An aspartate closed the target's sequence, placing a negative charge in a loop at the antibody's binding site. The target was a cupin domain-containing protein from Candidatus Shapirobacteria, and the binder was an antibody Fv. All structures and binding effects here were predicted by computation, and none is an experimental result.

Target: MKLLHLAQIPAEGVAHQPEIKKQVLIKNGEIPQLTGFSQAVFKPGQACEEHRHPTMYEVYFLLEGEATLFISGREVKAAKNDCVVIEPGEPHRAVNNSRQDFIWIYFGVATD

Starting design: VH: EVQLVESGGGLIQPGGSLRLSCAASGFTFSLKSMSWVRQAPGKGLEWVSVISRFGITSYADSVKGRFTISRDNSKNTLYLQMSSLRAEDTAVYYCARGKRMRFAYWGQGTMVTVSS VL: DIQMTQSPFTLSASVGDRVTITCRASQSIDGFLNWYQQKPGKAPKLLIYASSRLQSGVPSRFSGSESGTDFTLTISSLQPEDFATYYCQQSNSETWTFGQGTKVEIK

Computed backbone of the complex, before any changes:
């Protein structure tokens, strides 16, 4: 059993976009197939670059605010309590097009 | 016992085509990602391509558009179709079984030589 | 592509030495970092995955660590069977990349 307190987790930069801050609750490799489990905060105007993972799902759950995602060329807006699943191989990026922070929890699951 | 056995290597002229095969046994092939990794003589390792369990692929920039990775789950076989071959494609080609984005199992390799 | 820069390229050491090999990623890779050992004429062998986790069957003298974009493989007491070439490899991006390799030779 593990109990983790988010308030005690130091913030660090997100891969590819270090100005976007995250707190890693579960590191890659700690749980089989789970490639991480983190909370991240996007300030207005912050965006991450498009990427795709042939061997991983990504799951995002919105805690606060609104995210704009582009998934395989389709615009998707996600707000508080929405869950977005990125299937393996889907190109995706996100941006905060709103005037307030958005906050999400996200994790990856290896396909094998 | 996990086994990966590559075949199909040989001598080919520049511009030619060649298909590599990797016969897999000792595990449930359909549940694993598979990769090709190459090593030119005396040089380091270079990842070539991956195919996921769902058939989703990615390629190194150096081979994109010329190489096609594929799999036949009914035959437990991974393939690499190579075309427009160049001298810099000369290498030992390894088949590797992926697991959680790492390669714990490798074949012994098959040599591809591209020269005039 | 994420570039992986290893140092040193070649290292001379004696049995019993502590050996440290460094790999630097050109950007953050979120701990998606593996270490491999390769002996001449053989396929590579996985040593470390997820930057610091020891692969099953690998001796405990091997360890991995990370600090930002810097990754380290350490052999605490070099054994005769450890003379080989070592590669780091990232799997964070769509394309996966290896470092150039570090050859560990007998002093």
């Amino acid at each position: 059993m593990k109990l983790l307190h988010l308030a005690q987790i130091p913030a660090e930069g997100v891969a590819h976009q270090p100005e976007i801050k995250k707190q890693v609750l579960i590191k890659n490799g700690e749980i089989p197939q789970l490639t991480g489990f983190s909370q991240a905060v996007f300030k207005p105007g912050q965006a991450c670059e498009e990427h795709r993972h042939p061997t991983m799902y990504e799951v995002y759950f919105l805690l606060e605010g609104e995210a704009t995602l582009f998934i395989s060329g389709r615009e998707v807006k996600a707000a508080k309590n929405d869950c977005v699943v990125i299937e393996p191989g889907e190109p995706h990026r996100a941006v905060n097009n709103s005037r307030q922070d958005f906050i999400w929890i996200y994790f990856g699951v290896a396909t094998d | 016992e996990v086994q990966l056995v590559e075949s199909g290597g040989g001598l080919i002229q520049p511009g030619g085509s060649l298909r590599l095969s990797c016969a897999a046994s000792g595990f449930t092939f359909s549940l694993k990602s598979m990769s090709w990794v190459r090593q030119a003589p005396g040089k380091g390792l270079e990842w070539v391509s991956v195919i996921s369990r769902f058939g989703i692929t990615s390629y190194a920039d150096s081979v994109k558009g010329r190489f096609t990775i594929s799999r036949d789950n009914s035959k437990n076989t991974l393939y690499l179709q190579m075309s427009s071959l160049r001298a810099e494609d000369t290498a030992v080609y390894y088949c590797a079984r992926g697991k959680r984005m790492r390669f714990a199992y490798w074949g012994q390799g098959t040599m591809v030589t591209v020269s005039s | 592509d994420i570039q992986m820069t290893q140092s040193p390229f070649t290292l001379s050491a004696s049995v019993g030495d502590r050996v440290t090999i460094t790999c630097r990623a050109s950007q953050s890779i979120d701990g998606f970092l593996n270490w491999y050992q390769q002996k001449p004429g053989k396929a590579p062998k996985l040593l470390i995955y997820a930057s610091s986790r020891l692969q099953s069957g690998v001796p405990s003298r091997f360890s991995g660590s990370e600090s930002g974009t810097d990754f380290t493989l350490t052999i605490s007491s070099l054994q005769p069977e450890d003379f080989a070439t070592y590669y780091c490899q990232q799997s964070n991006s769509e394309t996966w990349t290896f470092g150039q390799g570090t050859k560990v030779e007998i002093k």

Numbering runs sequentially along each chain. Binder residues carry VH or VL, and unprefixed residues belong to the target. At the start, VH S33 hydrogen-bonded to that aspartate, D112, while CDR-H2 lay against P54, P88 and T111. On the light-chain side, VL D30 formed a salt bridge with K22, and VL E94 with R52. Each round edited the best design so far, called the parent.

## Round 1: VH 58 and 100, VL 28

VH S58K/R100K with VL S28Y underperformed in silico. VH K58 hydrogen-bonded to the R52 backbone, and VH K100 bonded to Q33 and D112 but left P32. VL Y28 only grazed A15, where serine had packed. Backbone hydrogen bonds from VH S33 to D112 and VL G31 to N28 also disappeared, perhaps outweighing the gains.

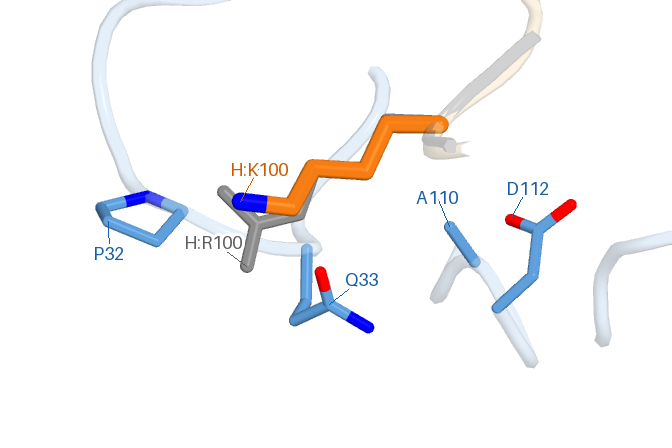
VH R100K near P32, Q33, A110 and D112, with the old side chain gray, the new one orange and target residues blue. Here and below, any dashes link polar atoms that lie close in one sampled model; the text follows the consensus of the predictions, so the two can differ.

## Round 2: VH 33, VL 28 and 96

VH S33R with VL S28Y/W96T was predicted to impair binding severely. The edits replaced the serine bonded to D112, the serine against A15 and the tryptophan against T55. No reliable pose emerged, so the new contacts were unknown and no single edit could be blamed.

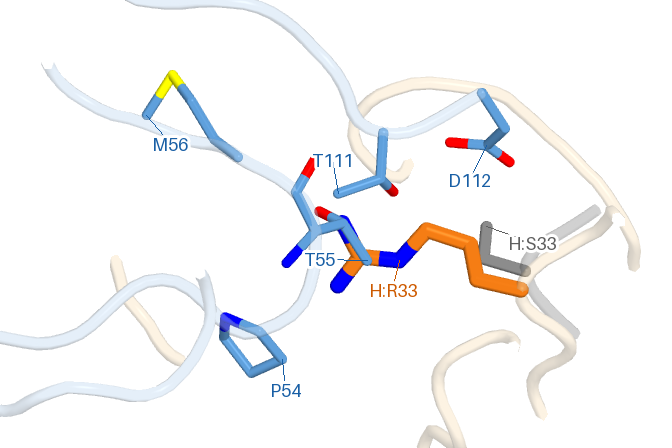
VH S33R, laid onto the parent's pose, near P54, T55, M56, T111 and D112.

## Round 3: VL 31

VL G31S was expected to enhance affinity and became the parent. Both glycine and serine hydrogen-bonded to N28 through their backbone, so the contacts did not explain the gain. Serine is less flexible and may have steadied CDR-L1.

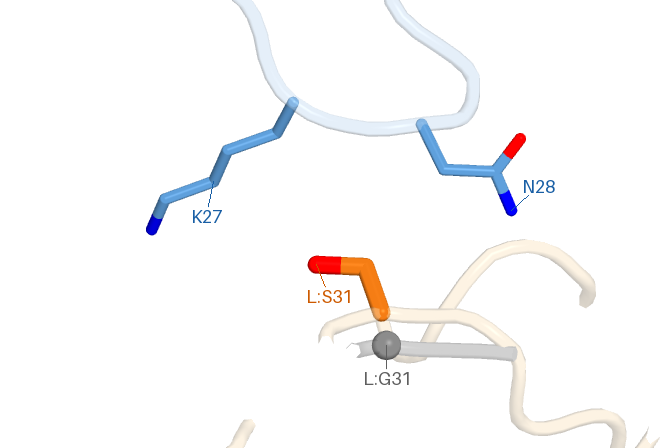
VL G31S beside K27 and N28.

## Round 4: VL 32

With VL F32D, the design was expected to be a weaker binder. The phenylalanine had packed against N28, T35 and M56, whereas aspartate offered only a hydrogen bond to N28. VL S31 lost its own bond to N28, and VH M101 left M56 and A110. A small charged group was probably a poor substitute for a ring on this partly nonpolar surface.

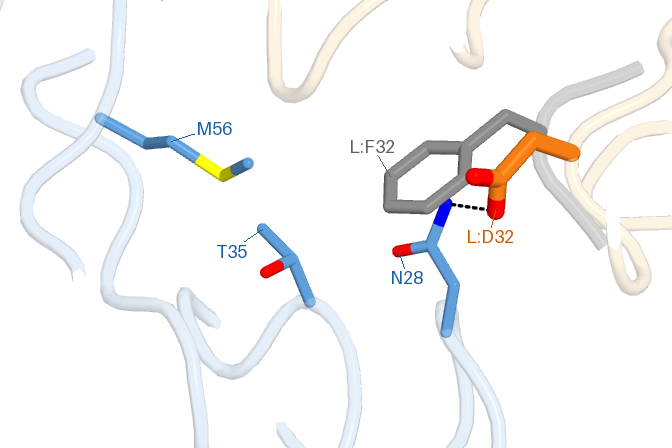
VL F32D with N28, T35 and M56.

## Round 5: VH 54 and 101, VL 53

VH F54Y/M101L with VL R53Y left predicted binding about the same, and the parent stayed. VH Y54 kept the ring's packing on Y57, P88 and T111 and added a hydrogen bond to Y57. VH L101 held M56 while trading A110 for T35. VL Y53 still rested on G29 but lost arginine's bond to its backbone.

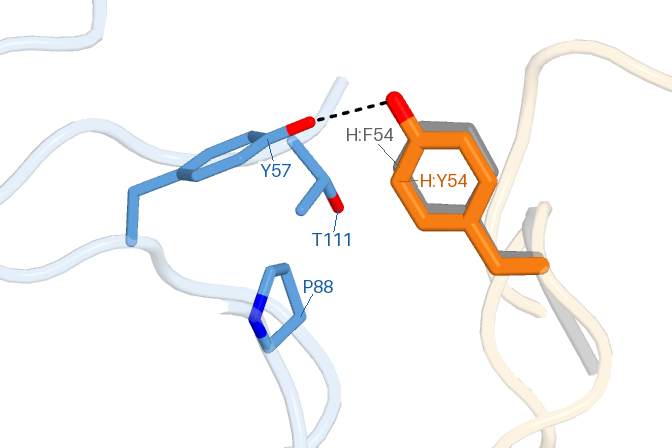
VH F54Y with Y57, P88 and T111.

## Round 6: VH 33 and 54, VL 28

VH S33N/F54R with VL S28G performed on a par with the parent in silico and was not kept. VH N33 preserved the bonding to D112 and also reached T55 and T111. VH R54 exchanged aromatic packing for a hydrogen bond to Y57 and a salt bridge with E87, while VL G28 nearly lost touch with A15. Polar gains may have balanced the lost packing.

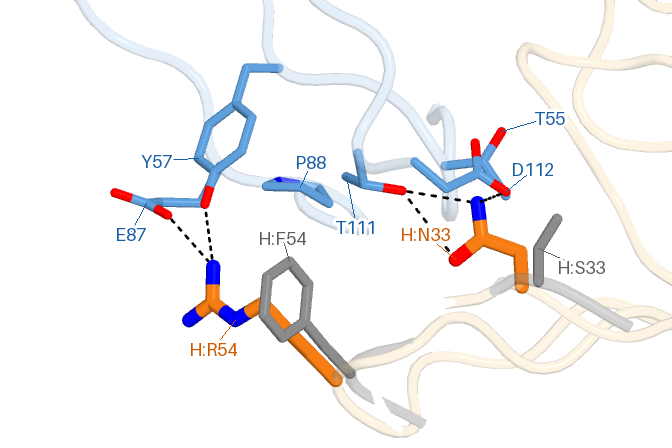
VH S33N/F54R among T55, Y57, E87, P88, T111 and D112.

## Round 7: VH 56, VL 53 and 92

Affinity was expected to fall with VH I56F and VL R53K/N92R. VH F56 added G89 to isoleucine's contacts with P54 and P88. VL K53 gave up G29 for a salt bridge with E30, and VL R92, like the asparagine before it, hardly met the target. These contacts revealed no clear culprit.

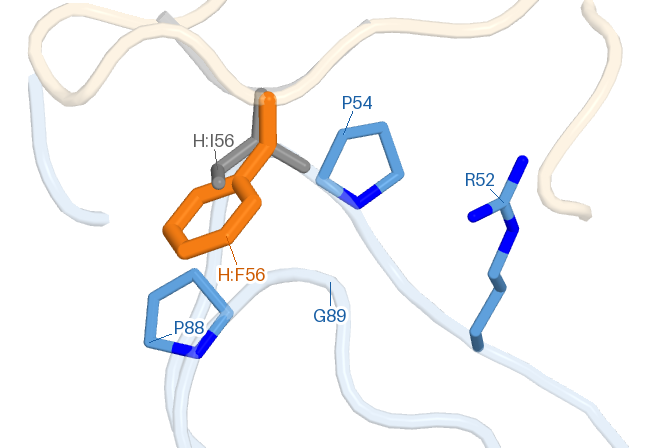
VH I56F near R52, P54, P88 and G89.

## Round 8: VH 52

The single edit VH S52T was predicted to impair binding. Serine had hydrogen-bonded to the P54 backbone, but threonine merely packed there. VH S33 also lost its backbone bond to D112, and VH F54 left Y57. Threonine retains a hydroxyl, so its extra methyl group probably disturbed a close fit.

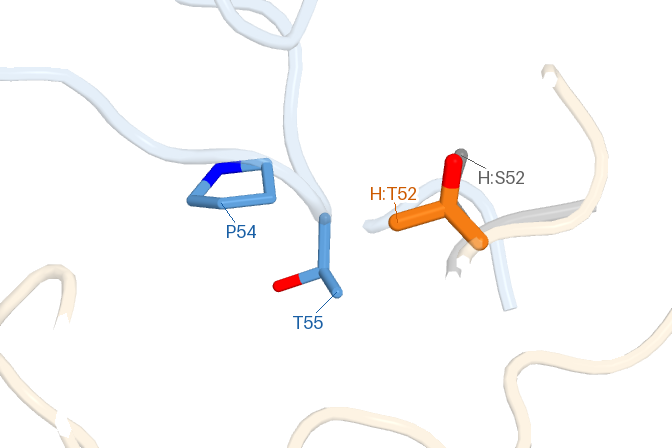
VH S52T beside P54 and T55.

## Round 9: VH 32, 53 and 99

VH K32Y/R53K/K99S outperformed the parent in silico, and all three edits were carried forward. The lysines at VH 32 and 99 had only brushed D112, despite their complementary charge. Now VH Y32 packed on it, while VH S99 bonded to its backbone and packed against both it and T55. VH K53 kept arginine's hold on T111.

VH R100 also moved from P32, Q33 and A110 to hydrogen-bond with H53 and T55. A closer fit around D112 was a plausible cause of the gain, though no edit was tested alone.

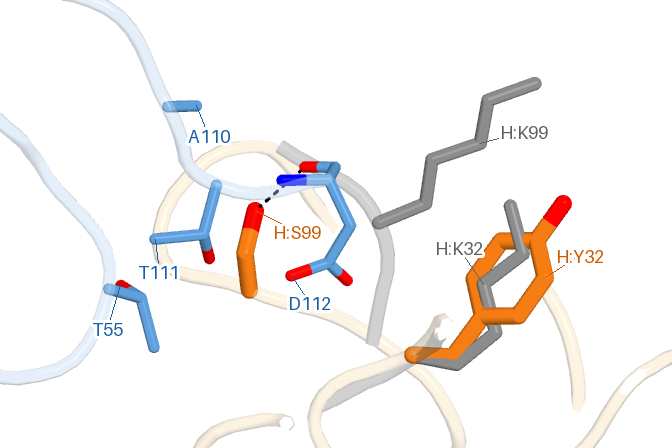
VH K32Y/K99S near T55, A110, T111 and D112, with the old binder laid onto the new pose.

## Round 10: VH 32 and 57, VL 27

Predicted affinity hardly moved with VH Y32L/T57S and VL Q27N, so the parent stood. Each replacement preserved its predecessor's role: VH L32 packed on D112, VH S57 bonded to R52 through its backbone, and VL N27 bonded to H16. VH K53 stopped packing on T111, at no evident net cost.

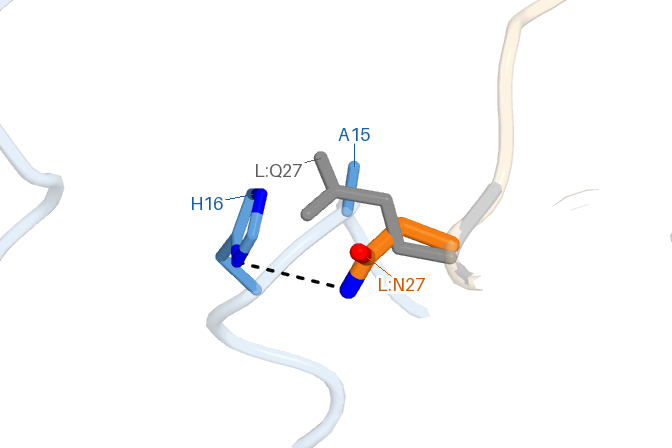
VL Q27N beside A15 and H16.

## Round 11: VH 32, VL 30 and 53

VH Y32L with VL D30Y/R53Y was expected to reduce affinity. VH L32 still packed on D112, and VL Y53 lay on G29 and E30 without arginine's hydrogen bond. VL Y30 bonded to the A15 backbone and removed a like charge near E12, but sacrificed the K22 salt bridge. VH S99 also lost its bond to D112. Since the other two edits had appeared in neutral rounds, suspicion fell on VL D30Y.

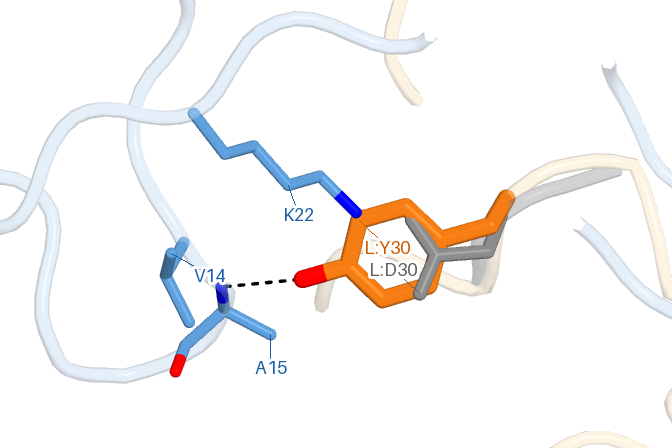
VL D30Y with V14, A15 and K22.

## Round 12: VH 99

On its own, VH S99L underperformed in silico. Leucine lost serine's packing on T55 and its bond to the D112 backbone, and VH R100 shifted back toward Q33 and A110. Like the original lysine, leucine only skimmed D112, suggesting that this position suited a small polar side chain.

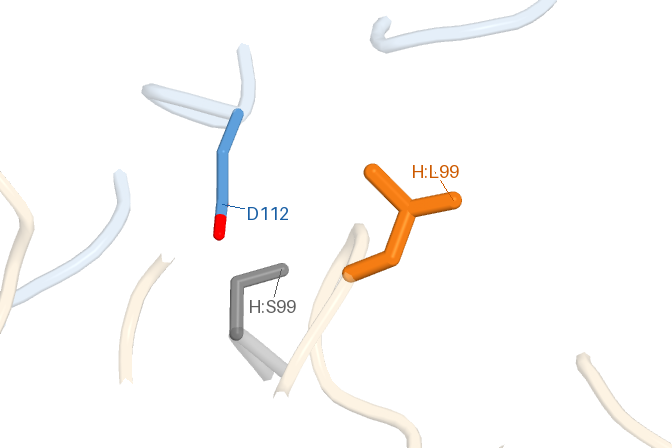
VH S99L near D112, with the old binder laid onto the new pose.

## Round 13: VH 33 and 54, VL 27

VH S33K/F54V with VL Q27F was expected to be a much weaker binder. VH K33 gained a salt bridge with D112, but VH S99 lost its packing there and on T55, possibly through crowding. VH V54 kept none of the ring's contacts, and VL F27 packed on H16 without glutamine's hydrogen bond. Any of these changes could have contributed.

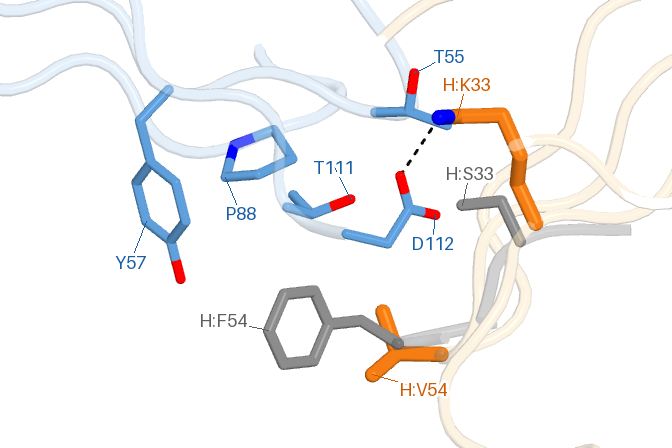
VH S33K/F54V among T55, Y57, P88, T111 and D112.

## Round 14: VH 56, 58 and 98

A large loss of affinity was predicted for VH I56M/S58Y/G98M. VH M56 kept P88 and G89 but left P54. VH Y58 added R52 to serine's packing on P54, and VH M98 reached T55, which glycine had not. Meanwhile VH T57 lost its bond to R52, and VH S99 its bond to D112. The added bulk may have displaced these neighbors.

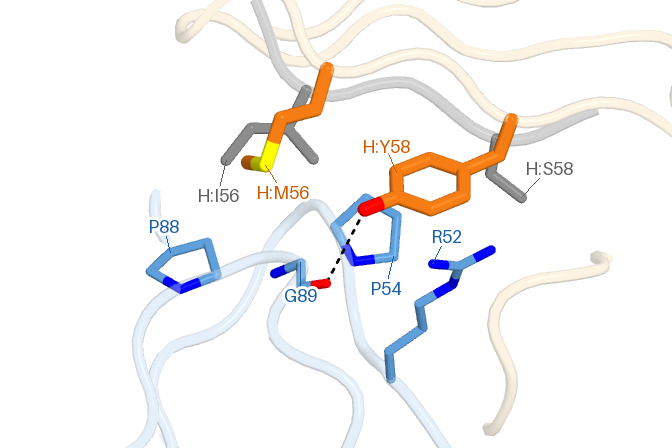
VH I56M/S58Y near R52, P54, P88 and G89.

## Round 15: VH 101, VL 53 and 92

VH M101L with VL R53Y/N92Q was predicted to improve binding, and the edits were kept. VH L101 added Q33 to methionine's packing on A110. VL Y53 rested on G29 without the former hydrogen bond, VL Q92 stayed marginal, and VH R100 lost its bond to H53. The contacts explained little. The first two edits had appeared in neutral round 5, so the newer parent or the accompanying edits probably mattered.

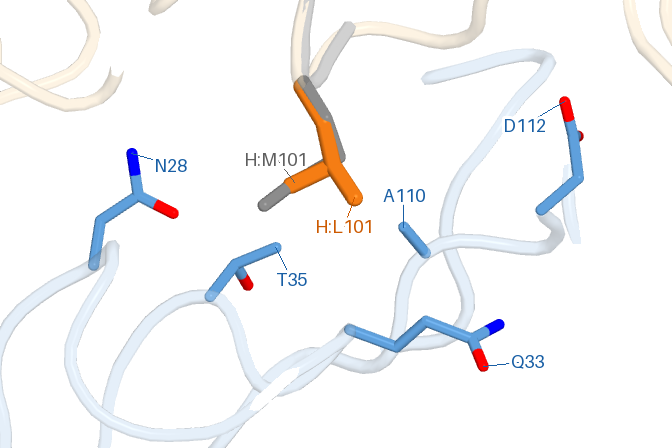
VH M101L near N28, Q33, T35, A110 and D112.

## What the predictions favored

The best design carried VH K32Y/R53K/K99S/M101L and VL G31S/R53Y/N92Q. It had a confidently modelled interface and far outperformed the start in silico.

Final design: VH: EVQLVESGGGLIQPGGSLRLSCAASGFTFSLYSMSWVRQAPGKGLEWVSVISKFGITSYADSVKGRFTISRDNSKNTLYLQMSSLRAEDTAVYYCARGSRLRFAYWGQGTMVTVSS VL: DIQMTQSPFTLSASVGDRVTITCRASQSIDSFLNWYQQKPGKAPKLLIYASSYLQSGVPSRFSGSESGTDFTLTISSLQPEDFATYYCQQSQSETWTFGQGTKVEIK

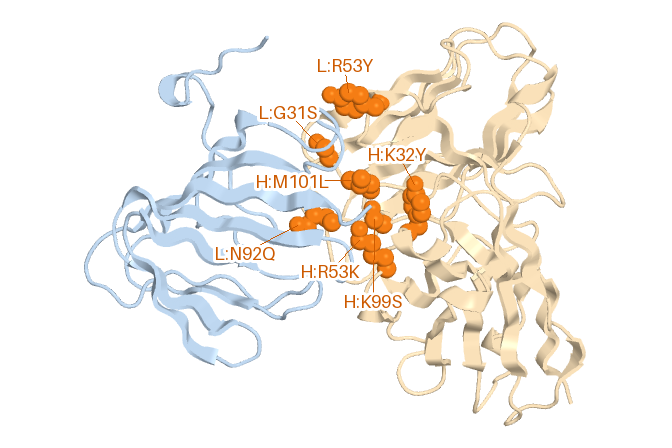
The whole final complex, with the target pale blue, the binder pale orange and side chains that differ from the start as orange spheres.

Around T55 and D112, the predictions favored compact polar side chains: serine at VH 99, and serine or asparagine at VH 33, with tyrosine or leucine packing from VH 32. Along P54, P88 and T111, they favored serine at VH 52, isoleucine at VH 56 and a basic residue at VH 53. VH 54 appeared to need reach, from a ring or an arginine.

On the light-chain side, the models preferred serine at VL 31 and phenylalanine at VL 32 against N28 and T35. An amide at VL 27 served H16, and acids at VL 30 and 94 paired with K22 and R52, although the latter was never varied.

The single edits to avoid were VL F32D, VH S52T and VH S99L. Combined edits also warned, less directly, against long basic residues at VH 33, extra bulk around VH 56, 58 and 98, and giving up the K22 salt bridge.